The target was a pyrethroid hydrolase from Rhodobacterales: MARFVLIHGACHTGWCWHQVVPELLARGHHVTAPDLPGRGGDPRPHDSLTLDDYARCVLDHAEQPSVLVGHSAGGFPISRAAELDPRRVTRLIYLCAFLPRDDASLLEMANAMPEPPLKGLARRQGEDYAMDDGADDTRFYHGLPEALRAEARSRLCPEPMAPHSEKIRLGPNWQSRPRSYIRCTEDLTISPDAQAEMARSCDPKDRYDMPTGHSPFLSDPEGLAALLSRIAEDL

The starting design was a 77-residue minibinder: MLKEIVEANLSDEEFEKELRKLADSMTNDEFIKVFEEVFAEYRKAEEEDGERAKYLKRRLEKMKEVYVYMFDKKGNR

Predicted complex (target, then binder):
């Protein structure tokens, strides 16, 4: 039995994990999938929210030591959480995610990629980062059944800008945590080659592939749960 | 109680109906705790009572479906 905290990416909410949660529960794990600050009914102004607010939310769901799973942009809050309190983190799992460098922001890393992941899909809108109405979501959701893709898009929401633009501080605490990378080999948002490059800091035995696009939690929730369960049990 | 409904001699259709009614009054965290309890009973049954294990596995499959339903209906979890 392991404990999982599942952290969504840009413009998403914990809803994205809703098919994965019961699959992990059915394998005997404890699991939570919180919304990061600034979603839904959170009354806090977006310009008041920071990457550390995201990281504290993660840690609040890891009061007992947990496996932290970050999808896409979720790689930043799980990494910062591990630096703030490494004793609450048994392993970091980067699911087709940014694996941050110390002193870099998510935007800096994204813009250094040959095709920035959200270019033409989402943009800064005042204090928010949000998907454009009518933007082509194929890069997120290609391969999903139309009804599920439409529902996934309807659940996207504006989010705070500062967690994307802040430089992350990482040190020995984060470095002390075991890490795994799951590369999505058909990903159109973060290319598989960019994922492979980030995964080079992981031990070769801790690198995994899934034959999915950017959203395996919707396209293959059972396969993802099985892989997460296997990774946690190999510790 | 959800645990009592799991242990009742209900058809799969009757179980799902009762489970959805109870789920409307539960938080996701409350549902997860009960799911964990049923899973623990399933693990015991795997070692001791294969027919009970098959029964509990069918119940767990229905609970997965209802969890997805709860989340969609409630919208915010």
């Amino acid at each position: 039995m392991a404990r999982f905290v599942l952290i969504h990416g840009a413009c998403h909410t914990g809803w994205c994990w809703h098919q994965v949660v019961p699959e992990l529960l059915a394998r005997g794990h404890h699991v939570t999938a919180p919304d990061l600050p600034g979603r839904g009914g959170d009354p806090r102004p977006h310009d008041s929210l920071t990457l550390d607010d995201y990281a504290r939310c993660v840690l609040d769901h890891a009061e007992q030591p947990s496996v932290l799973v970050g999808h896409s942009a979720g790689g930043f809050p799980i990494s910062r959480a591990a630096e703030l309190d490494p004793r609450r983190v048994t392993r970091l799992i980067y699911l087709c995610a940014f694996l941050p460098r110390d002193d870099a922001s998510l935007l800096e890393m994204a813009n250094a990629m040959p095709e920035p992941p959200l270019k033409g899909l989402a943009r800064r809108q005042g204090e928010d980062y949000a998907m454009d109405d009518g933007a082509d979501d194929t890069r997120f959701y290609h391969g999903l059944p139309e009804a599920l893709r439409a529902e996934a898009r309807s659940r996207l929401c504006p989010e705070p800008m500062a967690p994307h633009s802040e430089k992350i501080r990482l040190g020995p605490n984060w470095q002390s945590r075991p890490r795994s990378y799951i590369r999505c080999t058909e990903d159109l948002t973060i290319s598989p080659d960019a994922q492979a490059e980030m995964a080079r800091s992981c031990d070769p035995k801790d690198r995994y592939d899934m034959p999915t696009g950017h959203s395996p939690f919707l396209s293959d929730p059972e396969g993802l749960a099985a892989l997460l369960s296997r990774i946690a049990e190999d510790l | 109680m959800l645990k009592e409904i799991v242990e009742a001699n209900l058809s799969d259709e009757e179980f799902e109906k009762e489970l959805r009614k109870l789920a409307d009054s539960m938080t996701n965290d409350e549902f997860i705790k009960v799911f964990e309890e049923v899973f623990a009973e399933y693990r015991k049954a795997e070692e001791e009572d294969g027919e009970r294990a098959k029964y509990l596995k069918r119940r767990l499959e229905k609970m997965k479906e209802v969890y997805v339903y709860m989340f969609d209906k409630k919208g915010n979890r």

The site centered on a target helix carrying W15, H18, P22 and L25, with H30 on an adjoining strand and E151 and R155 nearby. The binder faced it with its third helix (positions 32 to 39) and fourth (64 to 72). Every structure and outcome here was computed, and none was measured.

## Round 1: position 71

We begin with F to L at position 71, and predicted affinity was higher than for the starting design. The phenylalanine had packed against target W15 and H18, while leucine kept only W15. The binder shifted, bringing its F35 and F39 onto target P22 at the expense of contacts with A26 to G28. Perhaps the smaller side chain let it settle better. This became the current lead.

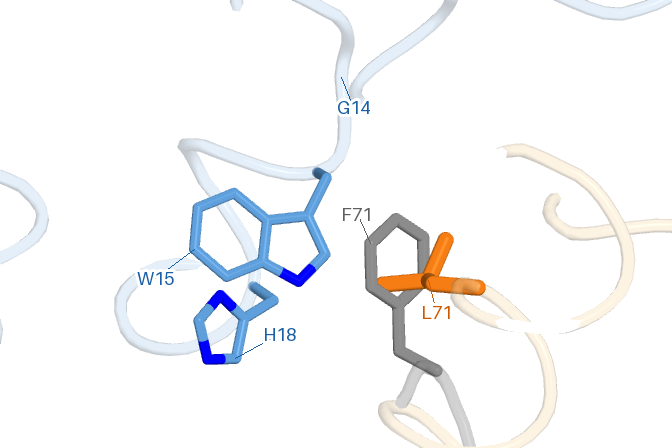
F to L at position 71 beside target G14, W15 and H18, with the old side chain gray, the new one orange and target residues blue. In every panel, a dashed line is a polar contact in that particular model; a bond that most other predictions lack is treated as absent in the text.

## Round 2: positions 39, 60 and 71

Next came F to Y at position 39, L to M at 60 and L to M at 71. This variant was predicted to bind more favorably than the current lead. Flexible M71 reached both target W15 and H18. Y39 traded target P22 and L25 for R27 and G28, keeping A26, while position 60 made no steady contact. The pose shifted, and binder K64 regained a salt bridge to target E23. No single edit could claim the credit, and all three were kept.

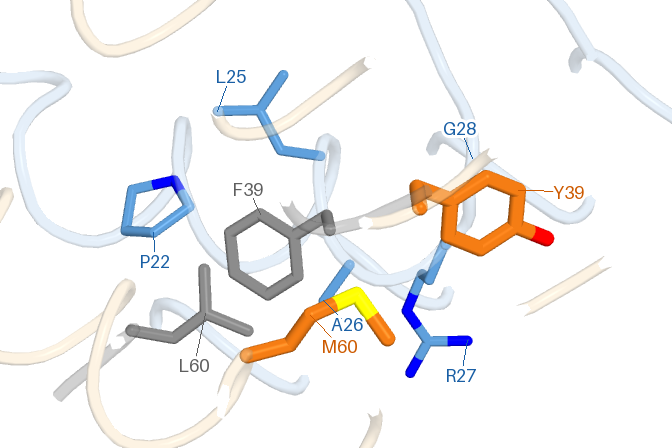
F to Y at position 39 and L to M at 60, with target P22 and L25 to G28.

## Round 3: positions 20 and 72

With R to K at position 20 and D to L at 72, the prediction was improved binding. D72 had hydrogen-bonded to target W15 but sat near the like charge of E151. Leucine packed against E151 instead and kept the backbone hydrogen bond to R155. Since position 20 had no steady contact, relief of repulsion seemed the likeliest explanation. Both edits were carried forward.

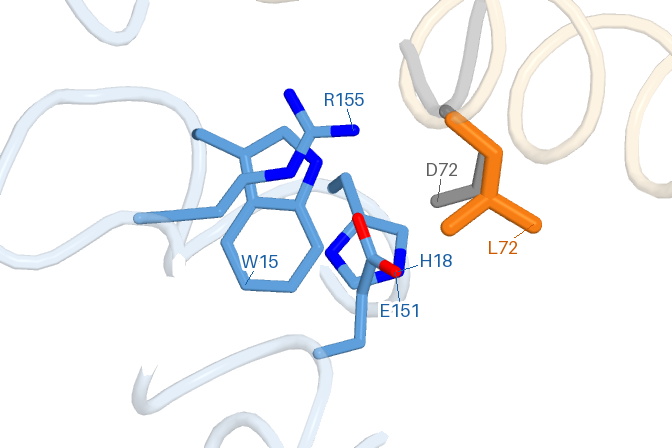
D to L at position 72, with target W15, H18, E151 and R155.

## Round 4: positions 32, 36 and 64

For I to F at position 32, E to Y at 36 and K to R at 64, predicted affinity was far lower. F32 lost target V21, Y36 gave up the hydrogen bond to H30, and R64 lacked the salt bridge to E23. The pose shifted, possibly to accommodate the bulkier side chains. The current lead stayed.

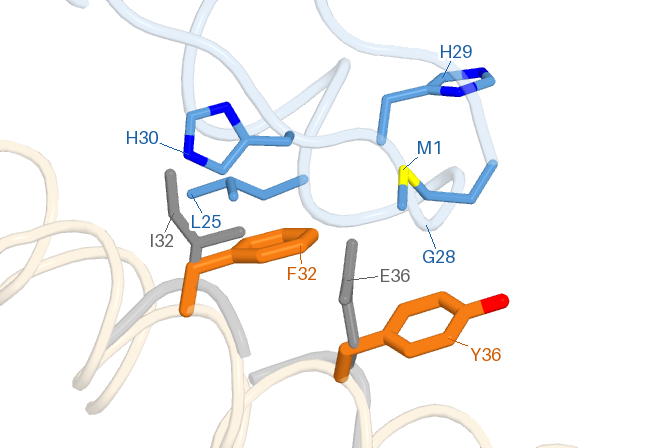
I to F at position 32 and E to Y at 36 near target L25 and G28 to H30, with the old binder laid onto the new pose.

## Round 5: positions 32, 36 and 71

Combining I to V at position 32, E to K at 36 and M to E at 71 made the modelled binding much less favorable. Valine fell short of target V21, lysine only grazed H30, and glutamate lost W15. Binder N76 also lost its hold on target G14, A33 and D35. A charge probably suited the W15 surface poorly, though any of the edits could have contributed. None was kept.

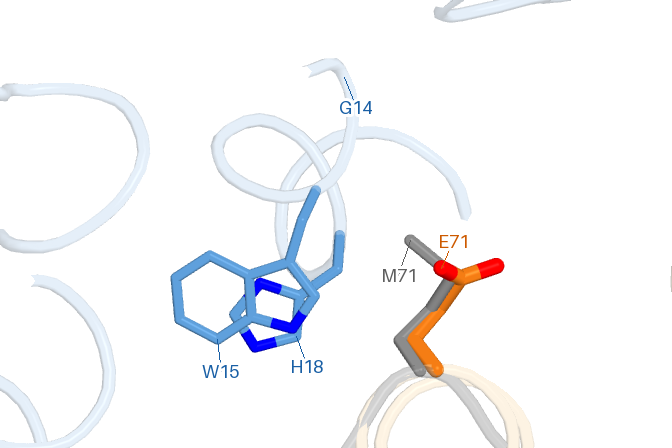
M to E at position 71, with target G14, W15 and H18.

## Round 6: positions 35 and 71

Had the binder taken on F to I at position 35 and M to K at 71, the expected result would have been a large loss of binding. F35 had covered target L25 and A26, and M71 had covered W15 and H18. The variant could not be placed reliably, so we can only suspect lost nonpolar packing. It was dropped.

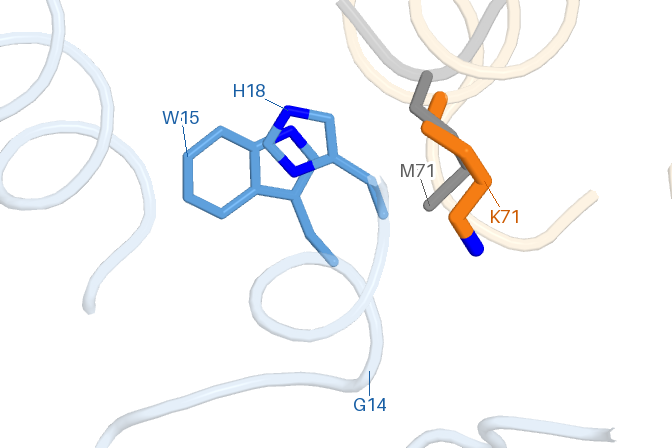
M to K at position 71, with target G14, W15 and H18.

## Round 7: position 25

For S to G at position 25, predicted affinity was about the same. This position, in the binder's second helix, made no steady target contact with either residue. The current lead kept its serine.

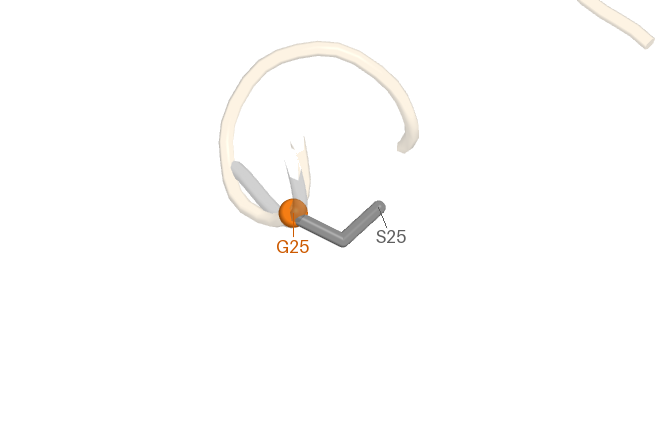
S to G at position 25, with no target residue close enough to draw.

## Round 8: positions 36 and 68

The variant with E to Q at position 36 and V to L at 68 was predicted to bind less favorably. Glutamine still touched target H30 but without the hydrogen bond, while leucine met H18 and Q19 just as valine had. That pointed tentatively to position 36, although binder K64 also lost packing against target E23. Neither edit was kept.

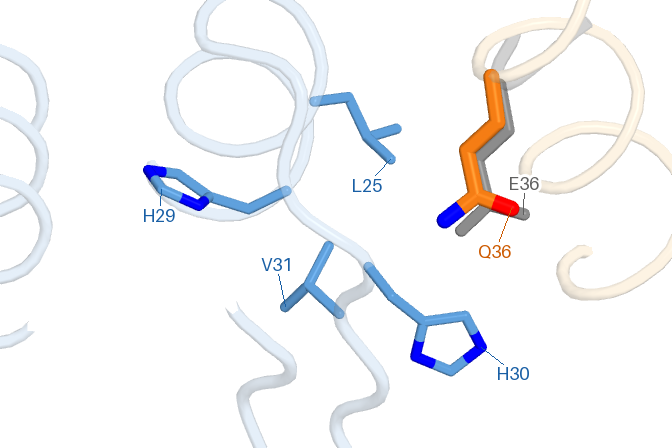
E to Q at position 36, with target L25, H29, H30 and V31.

## Round 9: positions 32 and 67

Taking on I to V at position 32 and Y to W at 67 meant a predicted loss of binding. Valine again missed target V21. Tryptophan kept V21 and P22 but exchanged packing on H18 for a hydrogen bond to its backbone, which apparently did not make up for the lost contacts. The current lead stood.

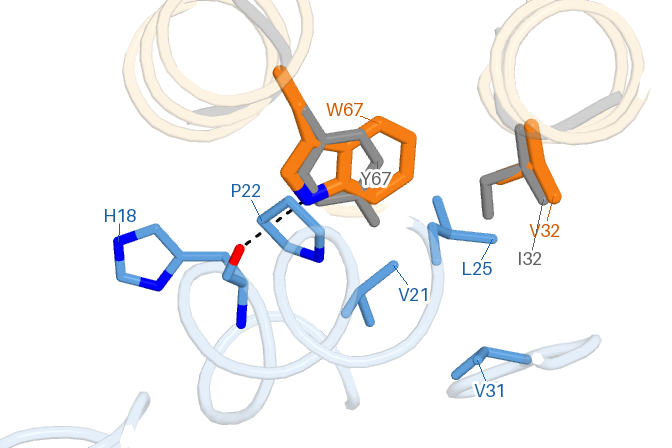
Y to W at position 67 and I to V at 32, with target H18, V21, P22, L25 and V31.

## Round 10: positions 36 and 67

With E to D at position 36 and Y to K at 67, predicted affinity was far lower. No dependable pose emerged. The shorter aspartate may not have reached target H30, and lysine offered no ring to lay across H18, V21 and P22. Both edits were discarded.

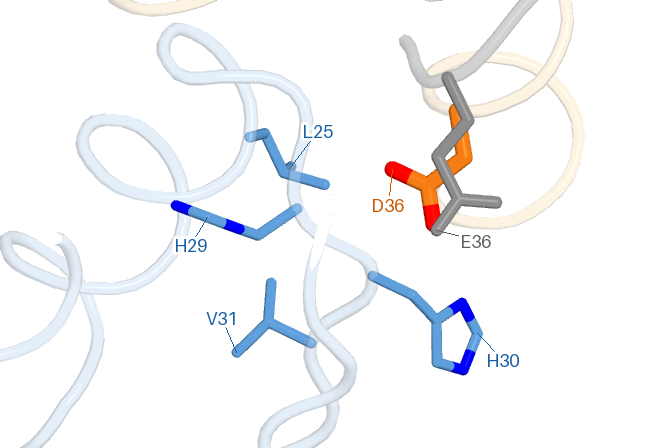
E to D at position 36 near target L25 and H29 to V31, with the variant laid onto the earlier design's pose.

## Round 11: positions 67 and 71

The variant with Y to A at position 67 and M to D at 71 was expected to bind far less favorably than the current lead. The binder moved elsewhere, with D71 forming a salt bridge to target R177 and A67 merely brushing S176 and R177. Removing two large side chains from around target H18 presumably undid the original fit. The variant was set aside.

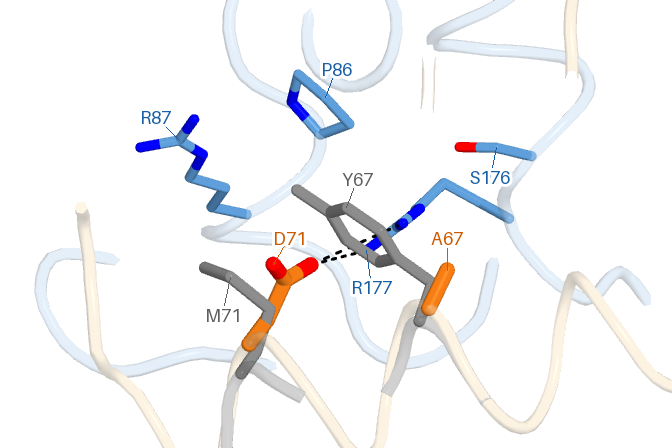
M to D at position 71 and Y to A at 67 near target P86, R87, S176 and R177, with the old binder laid onto the new pose.

## Round 12: positions 64 and 76

Adopting K to T at position 64 and N to F at 76 would have meant a large predicted loss, and the pose was uncertain. Threonine could not replace the salt bridge to target E23, nor could a phenyl ring supply asparagine's hydrogen bonds to D35 and the backbone of A33. Either might have been responsible, and neither edit was kept.

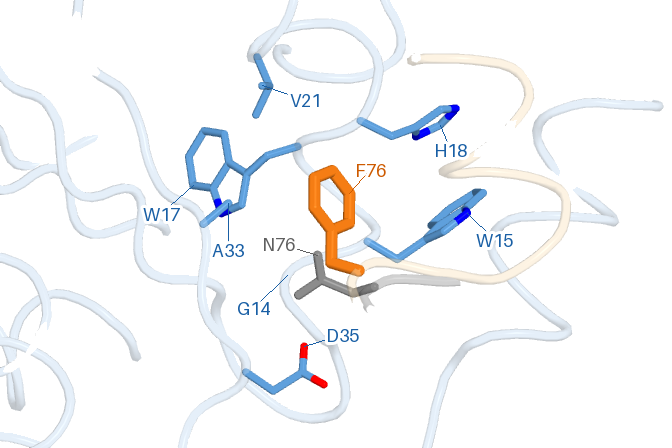
N to F at position 76 near target G14, A33 and D35, with the variant laid onto the earlier design's pose.

## Round 13: positions 39 and 68

For Y to I at position 39 and V to H at 68, predicted affinity was much lower. Isoleucine touched target L25 instead of spanning A26 to G28, and histidine kept H18 but lost Q19. Binder E36 also lost its hydrogen bond to target H30, suggesting that the disturbance had spread. The current lead remained.

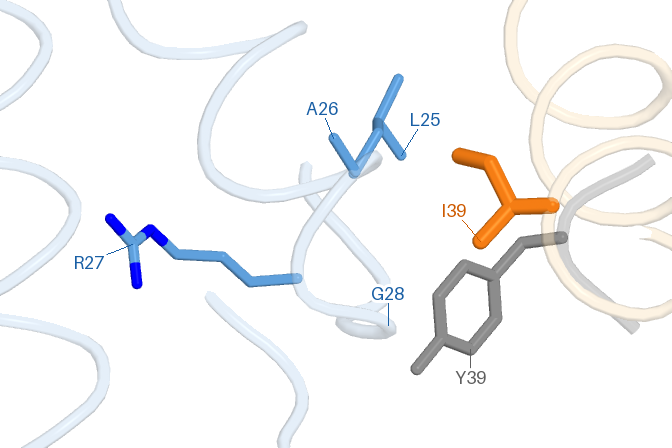
Y to I at position 39, with target L25 to G28.

## Round 14: positions 68, 75 and 76

The variant with V to F at position 68, G to R at 75 and N to W at 76 was predicted to bind far less favorably. F68 added contact with target P22, but R75 brought a positive charge near target R155. W76 packed more widely while forfeiting the hydrogen bonds to target A33 and D35. Added bulk seemed a poor trade for matched polar groups, and the edits were dropped.

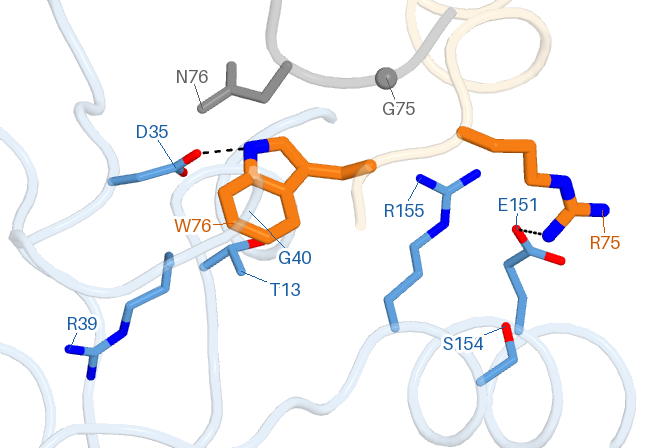
N to W at position 76 and G to R at 75 near target T13, D35 and R155, with the old binder laid onto the new pose.

## Round 15: positions 6 and 72

With V to L at position 6 and L to Y at 72, the predicted result was improved binding. Tyrosine kept leucine's contacts with target E151 and R155 and also reached W15 and H18, whose rings suit an aromatic neighbor. Position 6 made no steady contact, so tyrosine was the likelier cause. Both edits were kept.

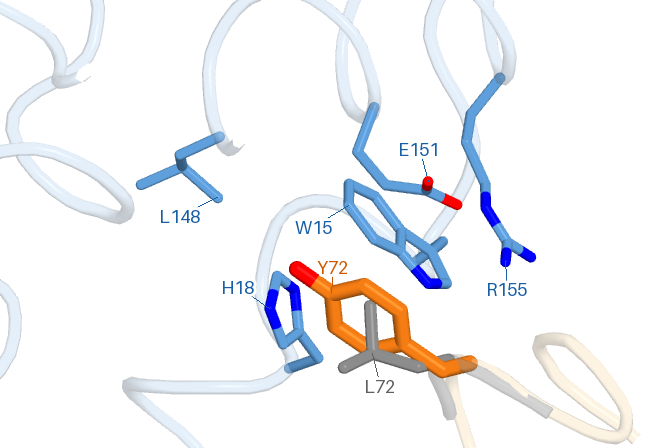
L to Y at position 72, with target W15, H18, L148, E151 and R155.

## The design and its site

That last variant was the best overall, with a confidently modelled interface and far better predicted binding than the start: MLKEILEANLSDEEFEKELKKLADSMTNDEFIKVFEEVYAEYRKAEEEDGERAKYLKRRMEKMKEVYVYMMYKKGNR

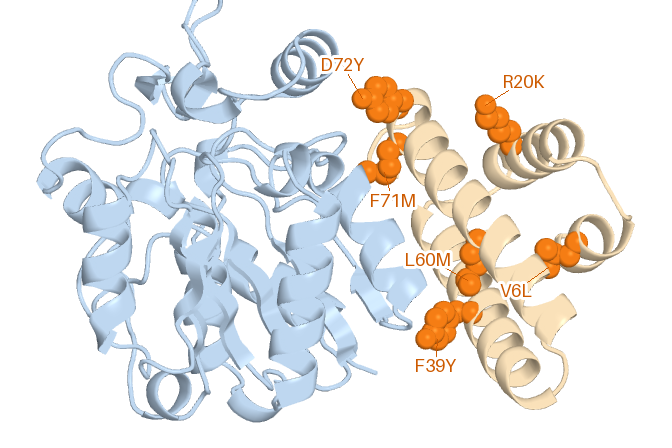
The whole final complex, with the target pale blue, the binder pale orange and side chains that differ from the start as orange spheres.

So what did this target want? Most edits came in groups, so individual preferences remain inferences. The predictions favored uncharged packing around target W15 and H18, with methionine at binder position 71, tyrosine at 67 and 72, and a compact valine at 68. Along target V21 to G28, they favored isoleucine at 32 and aromatic rings at 35 and 39.

They also favored keeping three polar pairings: binder E36 with target H30, binder K64 with target E23, and binder N76 with target D35 and the A33 backbone. They argued against a charge at 71, an acid beside target E151, a base beside target R155, and bulk gained at the cost of those polar pairings.